Researcher: This site on holo-[acyl-carrier-protein] synthase from Flavonifractor mixes oily and aromatic side chains with acids and bases. A nanobody has to cover the nonpolar surface while finding partners for the charges it screens from water.

The target sequence is: MVVGIGTDIVTKTELRPEWLKPEDPFCHATFTAMEQREGAERRDRHSYFCGRFAAKEAVFKTLGLPTDTRLPLREIEILGGDLSAPAVRLHASAAEAARRRGIRSILLTLTHNADYTVAFALAQGGPNSNEEELWQT

The starting nanobody is: QVQLQESGGGLVQAGGSLRLSCAASGFTFSDNDTGWYRQAPGKEREFVAWIDSSGSIRYADSVKGRFTISRDNAKNTVYLQMNSLKPEDTAVYYCARLIGSYRGRGYYWGQGTQVTVSS

Predicted complex (target, then binder):
């Protein structure tokens, strides 16, 4: 059962390259060490991080939280996506919010061109769902 | 509704000190990641010092050991103590708040305060 949907669009100029340096507080608060490592291996590092930022915002919107909720986006970890769909892993308060909403899995897709990236997230689950132990059914 | 107001800038000779203040309204610093950036003429805005909601502190390498960030939660104010100032520290200094949700992408900035270090 669909319990949440989220989308986000990011203009690639919205994420300044200087914010994506490892020392910058934005990079530290937004991306996990694993995401930073994965991004460093990509041909277009900037597009990688724009995509992950859009994806984190889309996933955040599926959690059904008040819009003024303070939630560090590093708690929404997104890895892979080269050869298969990106995998979503939730941590700390993001994971607790998903559990409270009955979310069992989150599907994610991304697309981009030279100027924009768009993410689409769909949260699945609900009461008595057999999917409560599976993220990818 | 979020406002950041910097103060404490001015003209100082090299080797001198200044203390910048940033007062906030519309949010509490204890619940937010905040700090300081600076922008010199013709240059990109750069990270200076940061304190997160947990109290963890980070500095740019160029100011480490000379600058100290602190937060006074009772006054809802963030400070930047700048010692051993150099001419290359001349810039407009901006107080910043980092937004970690869709409501705010990246940083909210104050209006800035000018710091000028003469040789």
């Amino acid at each position: 059962m669909v319990v949440g949907i989220g989308t986000d669009i990011v203009t690639k100029t919205e994420l300044r390259p200087e914010w994506l340096k490892p020392e910058d507080p934005f990079c530290h608060a937004t991306f996990t060490a694993m995401e930073q490592r994965e991004g460093a291996e990509r041909r277009d590092r900037h597009s990688y991080f724009c995509g992950r930022f859009a994806a984190k915002e889309a996933v955040f919107k599926t959690l059904g939280l008040p819009t003024d909720t303070r939630l560090p986006l590093r708690e929404i970890e997104i890895l892979g996506g080269d050869l298969s769909a990106p995998a979503v892993r939730l941590h700390a308060s993001a994971a607790e919010a998903a559990r409270r909403r009955g979310i069992r899995s989150i599907l994610l897709t991304l697309t981009h061109n030279a100027d924009y990236t768009v993410a689409f997230a769909l949260a699945q689950g609900g009461p008595n769902s057999n999917e409560e132990e599976l993220w990818q059914t | 509704q979020v406002q950041l107001q910097e103060s404490g800038g001015g003209l100082v000779q090299a080797g001198g000190s200044l203390r910048l203040s940033c007062a906030a309204s519309g949010f509490t610093f204890s619940d937010n990641d905040t700090g300081w950036y600076r922008q010199a003429p013709g240059k990109e805005r750069e990270f200076v010092a940061w304190i997160d909601s947990s109290g963890s502190i980070r500095y740019a390498d160029s100011v480490k050991g000379r600058f100290t960030i602190s937060r006074d939660n009772a006054k809802n104010t963030v400070y930047l103590q700048m010692n051993s100032l150099k001419p290359e520290d001349t810039a407009v200094y901006y107080c910043a708040r980092l937004i970690g949700s869709y409501r705010g992408r990246g940083y909210y900035w104050g209006q800035g305060t000018q710091v000028t270090v003469s040789s």

How do they meet?

Modeller: Every structure and outcome here is computed, so treat each as a plausible estimate and none as a measurement. Numbering runs sequentially along each chain, with no antibody scheme.

The binder's framework F47 and CDR2 W50 rest on target P25, while its D31, D33 and S53 engage target R70. In CDR3, L98 and Y107 lie against target F26, Y102 meets target K61, and R105 forms salt bridges with target D8 and E14. Each mutant is compared with the parent, meaning the best design so far, and every swap is in the binder.

Researcher: What does Y107L in CDR3 do?

Modeller: It ranks lower, so the parent stays. The tyrosine packs against target W19 and F26 and hydrogen bonds to target D24 and the F26 backbone. Leucine is hydrophobic but has neither ring nor hydroxyl, which probably accounts for the drop. The mutant has no reliable pose to check that against.

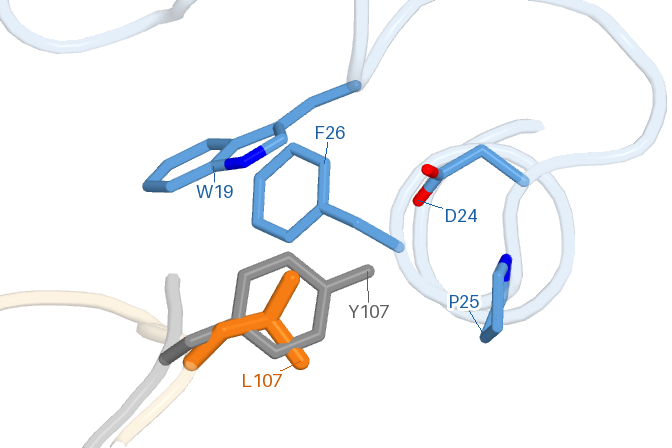
Y107L beside target W19, D24, P25 and F26, with the old side chain gray, the new one orange and target residues blue. In every panel, a dashed line is a polar contact in that particular model; only those that persist from model to model count as bonds in the text.

Researcher: And G106A/Y107A?

Modeller: Predicted binding is weaker, and the nanobody's placement is uncertain. Alanine at 107 cannot supply the tyrosine's broad packing or side-chain hydrogen bonds. G106 only grazes target W19 and F26, but a methyl there could restrict the loop. The two effects cannot be separated.

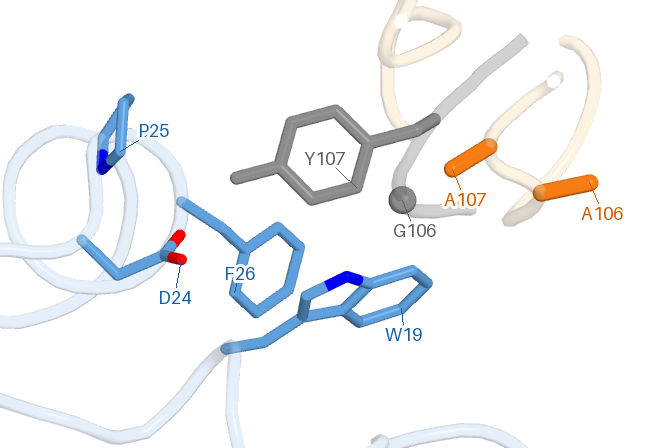
G106A/Y107A with target W19, D24, P25 and F26.

Researcher: How does S101P, also in CDR3, fare?

Modeller: It comes out ahead in the prediction and becomes the parent. Serine hardly reaches target E57, whereas proline packs against target F60 and L73. Binder R105 also gains contact with target L15. A nonpolar ring seems suited to this patch, and proline may steady the loop as well.

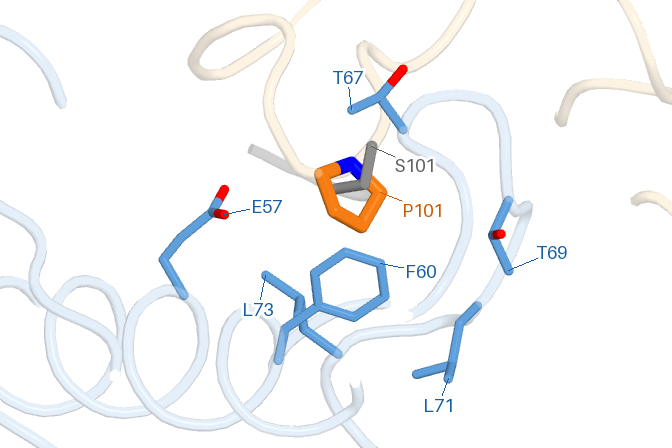
S101P among target E57, F60, L71 and L73.

Researcher: What about I99L/R103D on that background?

Modeller: The calculation favors it, and both swaps carry forward. Arginine at 103 only brushes target T67 and D68, but aspartate forms a salt bridge with target R70. Position 99 has no steady contact before or after. Binder Y102 trades target K61 for P66 and a hydrogen bond to the L65 backbone, while binder R105 loses target L15 and binder R97 now sits near target R70. The new charge pair is an appealing explanation, though the leucine may contribute too.

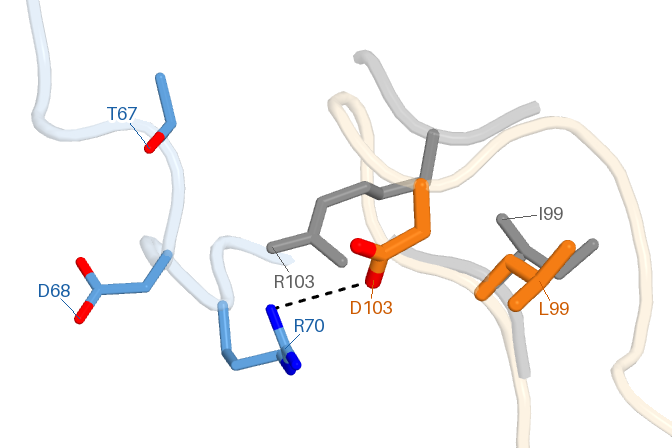
I99L/R103D with target T67, D68 and R70.

Researcher: What happens with L98M/D103E?

Modeller: This pair is predicted to boost binding, and it becomes the parent. Leucine at 98 packs only on target F26. The longer, flexible methionine spans target P25, F26 and A29, and its backbone hydrogen bonds to target R70. Glutamate keeps the salt bridge to that arginine. Elsewhere, binder E44 pairs with target K21, binder Y102 returns to target K61 and binder R105 regains target L15, though binder P101 loses target L73. Broader packing at 98 plausibly helps, but neither swap is isolated.

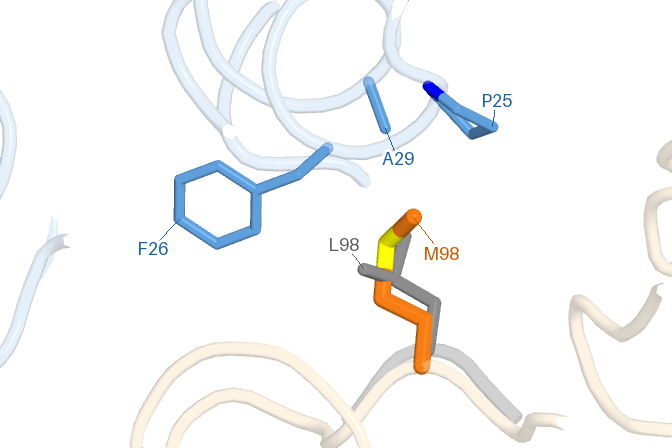
L98M against target P25, F26 and A29.

Researcher: How about N32E/M98V, which brings in CDR1?

Modeller: It ranks far lower. N32 packs on target R70 and hydrogen bonds to it, and glutamate turns that bond into a salt bridge. Valine keeps target F26 and A29 but loses P25. Binder D33 and S53 pick up target R74, while binder E44 loses target K21. The contacts don't explain so large a fall. Perhaps branched valine fits poorly, or another acid between binder D31 and D33 is costly.

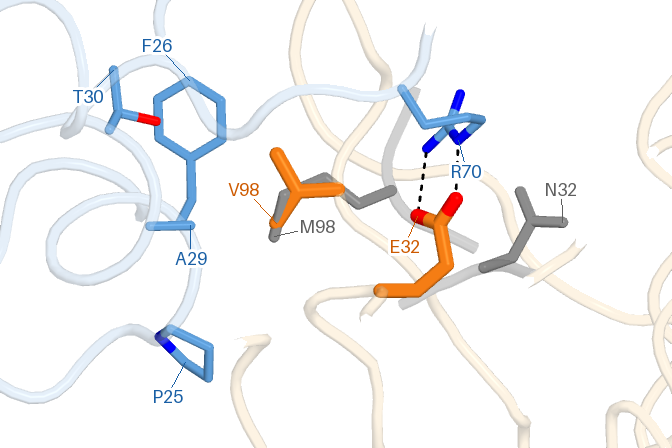
N32E/M98V with target P25, F26, A29 and R70.

Researcher: What is the result for L99E/Y107K?

Modeller: Predicted binding is much weaker. Lysine still touches target W19 and forms a salt bridge with target D24, but the packing and backbone hydrogen bond to target F26 are gone. Glutamate at 99, like leucine, only skims target R70. A charge pair apparently cannot stand in for the tyrosine, although the swap at 99 may share the blame.

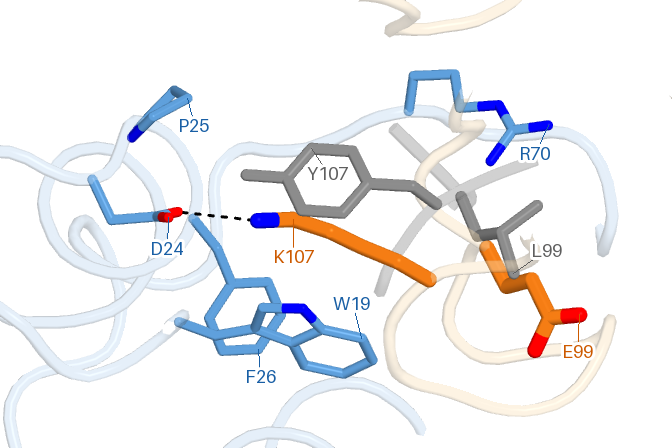
L99E/Y107K with target W19, D24, F26 and R70.

Researcher: And Y102P, in the middle of CDR3?

Modeller: That mutant comes out behind in the prediction. Tyrosine lies across target F60, K61 and T67, whereas proline reaches only target T67 and D68. Binder R105 also loses target L15. The small ring probably leaves that helix surface uncovered, and consecutive prolines may constrain the loop awkwardly.

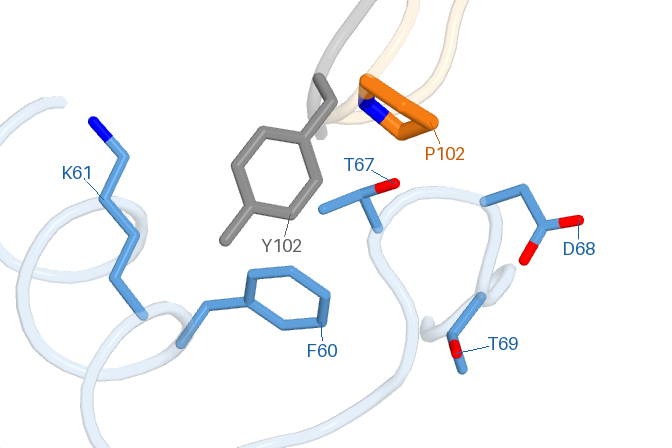
Y102P near target F60, K61, T67 and D68.

Researcher: What does P101I do?

Modeller: It ranks about level with the parent, so proline stays. Isoleucine keeps the contact with target F60 and adds E57, suggesting that nonpolar packing matters more here than proline's rigidity. The links from binder E44 to target K21 and from binder R105 to target L15 both lapse, so neither looks decisive.

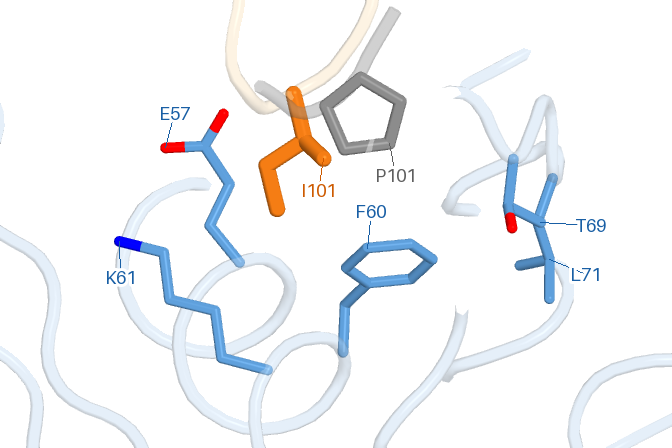
P101I beside target E57, F60 and K61.

Researcher: How does R58K/Y107N compare?

Modeller: The calculation strongly disfavors it and gives no trustworthy pose. In the parent, R58 of CDR2 hydrogen bonds to the backbone of target E23 and rests on target H28. Lysine keeps the charge without the flat guanidinium group. Asparagine at 107 can hydrogen bond but lacks tyrosine's reach and aromatic face. That fits the other swaps at 107, though the share due to R58K is unknown.

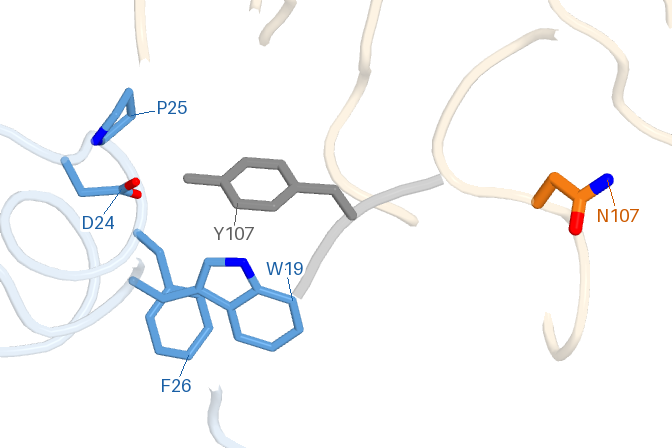
Y107N laid onto the parent's pose, with target W19, D24, P25 and F26.

Researcher: What about E103S?

Modeller: It is predicted to diminish binding. Glutamate's salt bridge to target R70 disappears, and the short, neutral serine finds no lasting partner. Binder E44 loses target K21 too. Because this swap stands alone, it is more direct support for the idea that an acid at 103 helps.

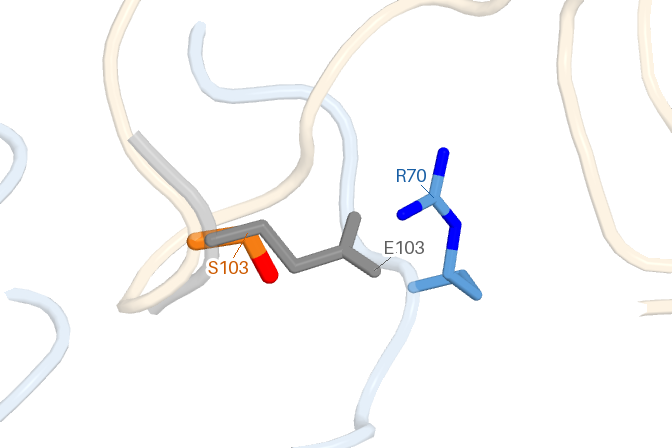
E103S shown with target R70.

Researcher: And N32Y/L99I?

Modeller: This one falls far behind in the prediction. Tyrosine at 32 still lies against target R70 but lacks asparagine's hydrogen bond, and isoleucine at 99 makes no steady contact. Target R70 also loses its salt bridge to binder E103 and its bond to the M98 backbone, while gaining a bond to the backbone of binder D31. The pair seems to disturb the network around that arginine.

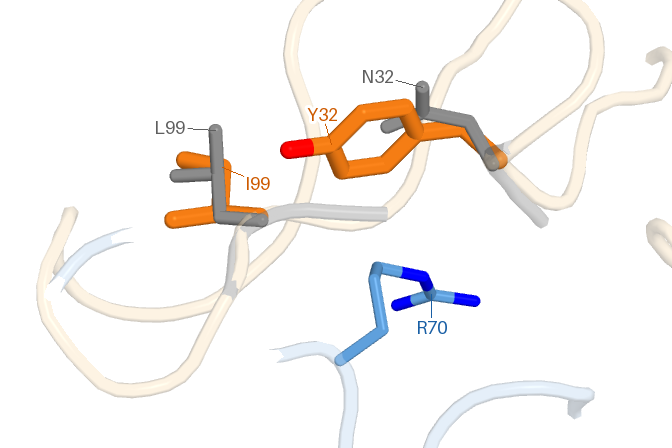
N32Y/L99I in the vicinity of target R70.

Researcher: Where does R97N/L99H, near the base of CDR3, land?

Modeller: It ranks much lower. R97 puts a positive charge near target R70, and asparagine replaces that apparent repulsion with a hydrogen bond. Histidine at 99 gives up only leucine's glancing touch on the same arginine. The contacts alone would suggest a gain, so they don't explain this. Either parent residue might help shape the loop.

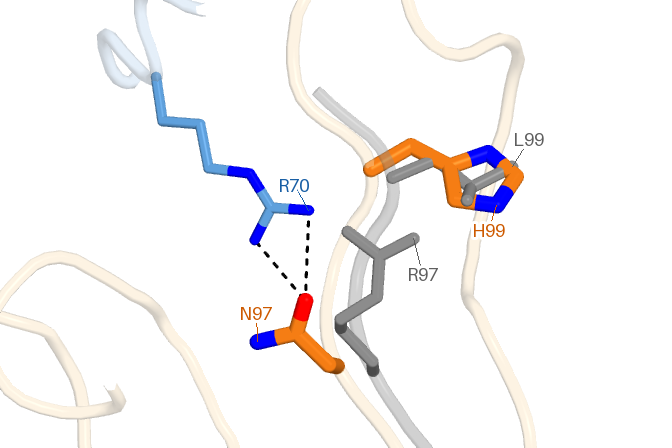
R97N/L99H alongside target R70.

Researcher: What comes of N32Y/M98L?

Modeller: Predicted binding is weaker. Leucine retains target F26 but gives up P25, A29 and the backbone bond to R70. Tyrosine again lacks the hydrogen bond at 32, and binder E103 again loses its salt bridge. Both mutants carrying N32Y lose that bridge, hinting that the bulky ring interferes, but neither isolates it.

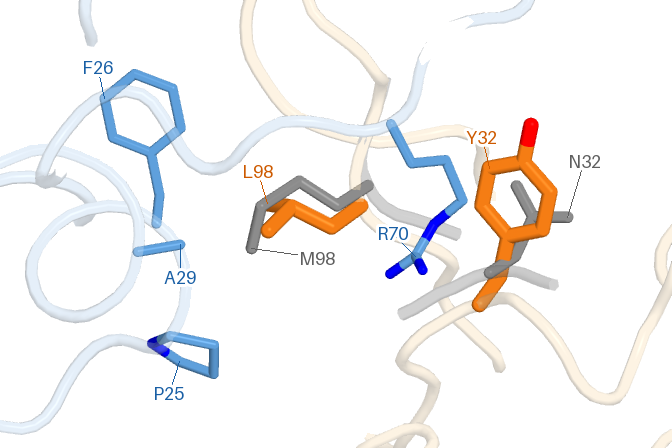
N32Y/M98L with target P25, F26, A29 and R70.

Researcher: How does M98N/G106L do?

Modeller: It is heavily disfavored by the calculation, with no dependable bound arrangement. Asparagine puts a polar amide where methionine covers the nonpolar target P25, F26 and A29. Leucine adds bulk where glycine sits just within reach of target W19 and F26. Either a polarity mismatch or crowding could be responsible.

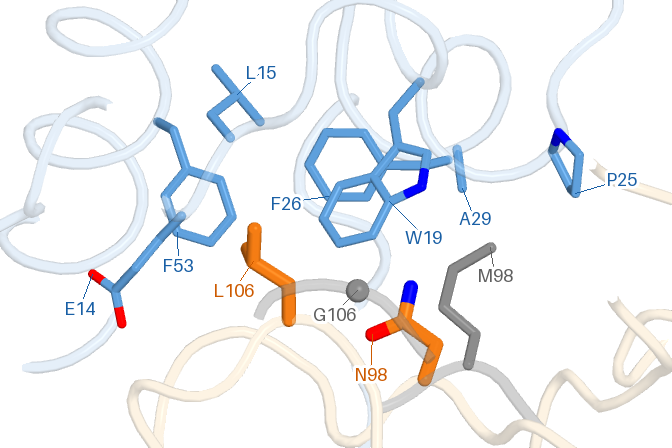
M98N/G106L among target L15, W19, P25, F26 and A29.

Researcher: What about L99I/Y102P?

Modeller: It ranks far lower. Proline again contacts target T67 and D68 and leaves F60 and K61. This time binder M98 and E103 also lose their bonds to target R70. The drop exceeds that of Y102P alone, so L99I appears to add a cost, at least in this combination. Position 99 scarcely meets the target, so branching close to the backbone may act by shifting its neighbors.

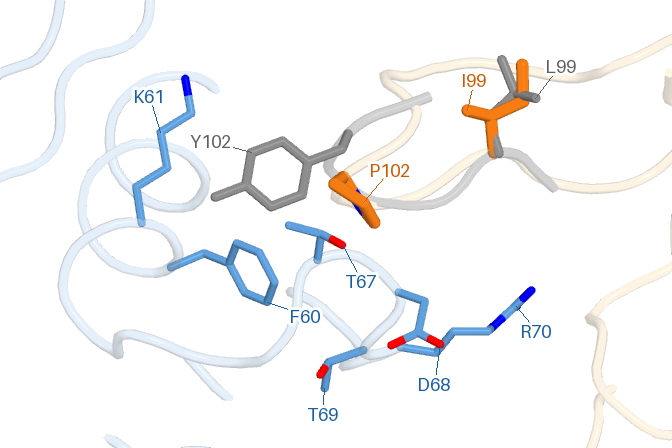
L99I/Y102P with target F60, K61, T67, D68 and R70.

Researcher: And W50I in CDR2?

Modeller: That swap is predicted to diminish binding sharply. Both side chains touch target P25, so the contact partners don't reveal why. Tryptophan's broad aromatic face is well suited to stacking on a proline ring, and isoleucine probably covers it less well or gives less support to nearby binder residues.

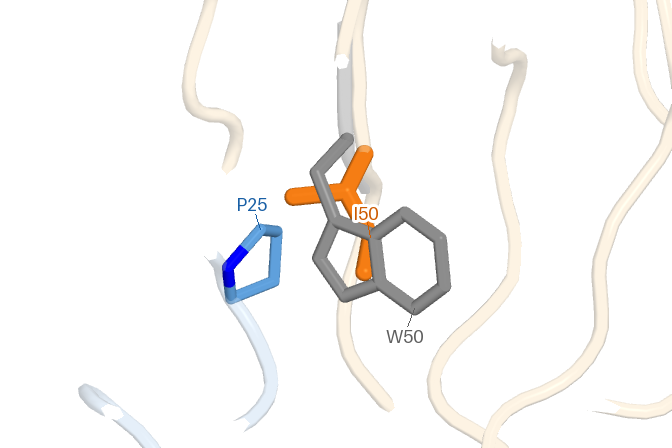
W50I next to target P25.

Researcher: What does G106I/Y107S give?

Modeller: Predicted binding is far weaker, and the complex cannot be placed with confidence. Serine keeps a hydroxyl but is probably too short to bond to target D24 as tyrosine does, and it has no ring for target W19 and F26. Isoleucine at 106 may also crowd those aromatics or strain the loop.

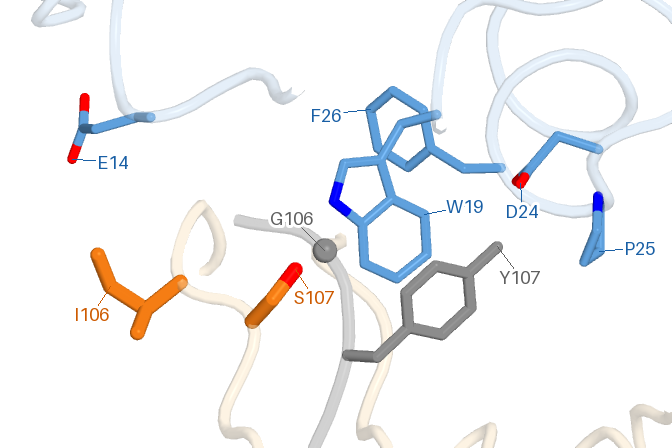
G106I/Y107S with target E14, W19, D24 and F26.

Researcher: Which design ranks highest overall?

Modeller: The one carrying L98M/I99L/S101P/R103E relative to the start. It ranks far higher than the starting nanobody, and its interface is predicted with confidence.

Its sequence is: QVQLQESGGGLVQAGGSLRLSCAASGFTFSDNDTGWYRQAPGKEREFVAWIDSSGSIRYADSVKGRFTISRDNAKNTVYLQMNSLKPEDTAVYYCARMLGPYEGRGYYWGQGTQVTVSS

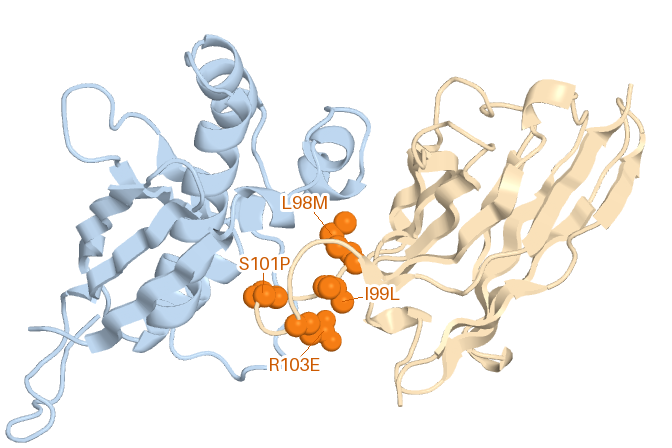
The whole final complex, with the target pale blue, the binder pale orange and side chains that differ from the start as orange spheres.

Researcher: So what does this target want from a binder?

Modeller: The predictions favor aromatic and nonpolar cover for target W19, P25, F26 and A29, supplied by binder W50, M98 and Y107, with the tyrosine also bonding to target D24. Around target F60 and K61, they favor proline or isoleucine at binder 101 and tyrosine at 102. Target R70 is best served by an acid at binder 103, with hydrogen bonds from N32 and the backbone at 98. Binder R105 pairs with target D8, E14 and E57 in the final model, though no mutant tests it.

The calculation disfavors replacing the aromatics at binder 50, 102 and 107, or removing the acid at 103. On the less direct evidence of paired swaps, it also favors keeping N32, R97, M98, L99 and G106. Avoid assuming that a residue with little target contact is free to change, or that a new salt bridge will make up for lost packing.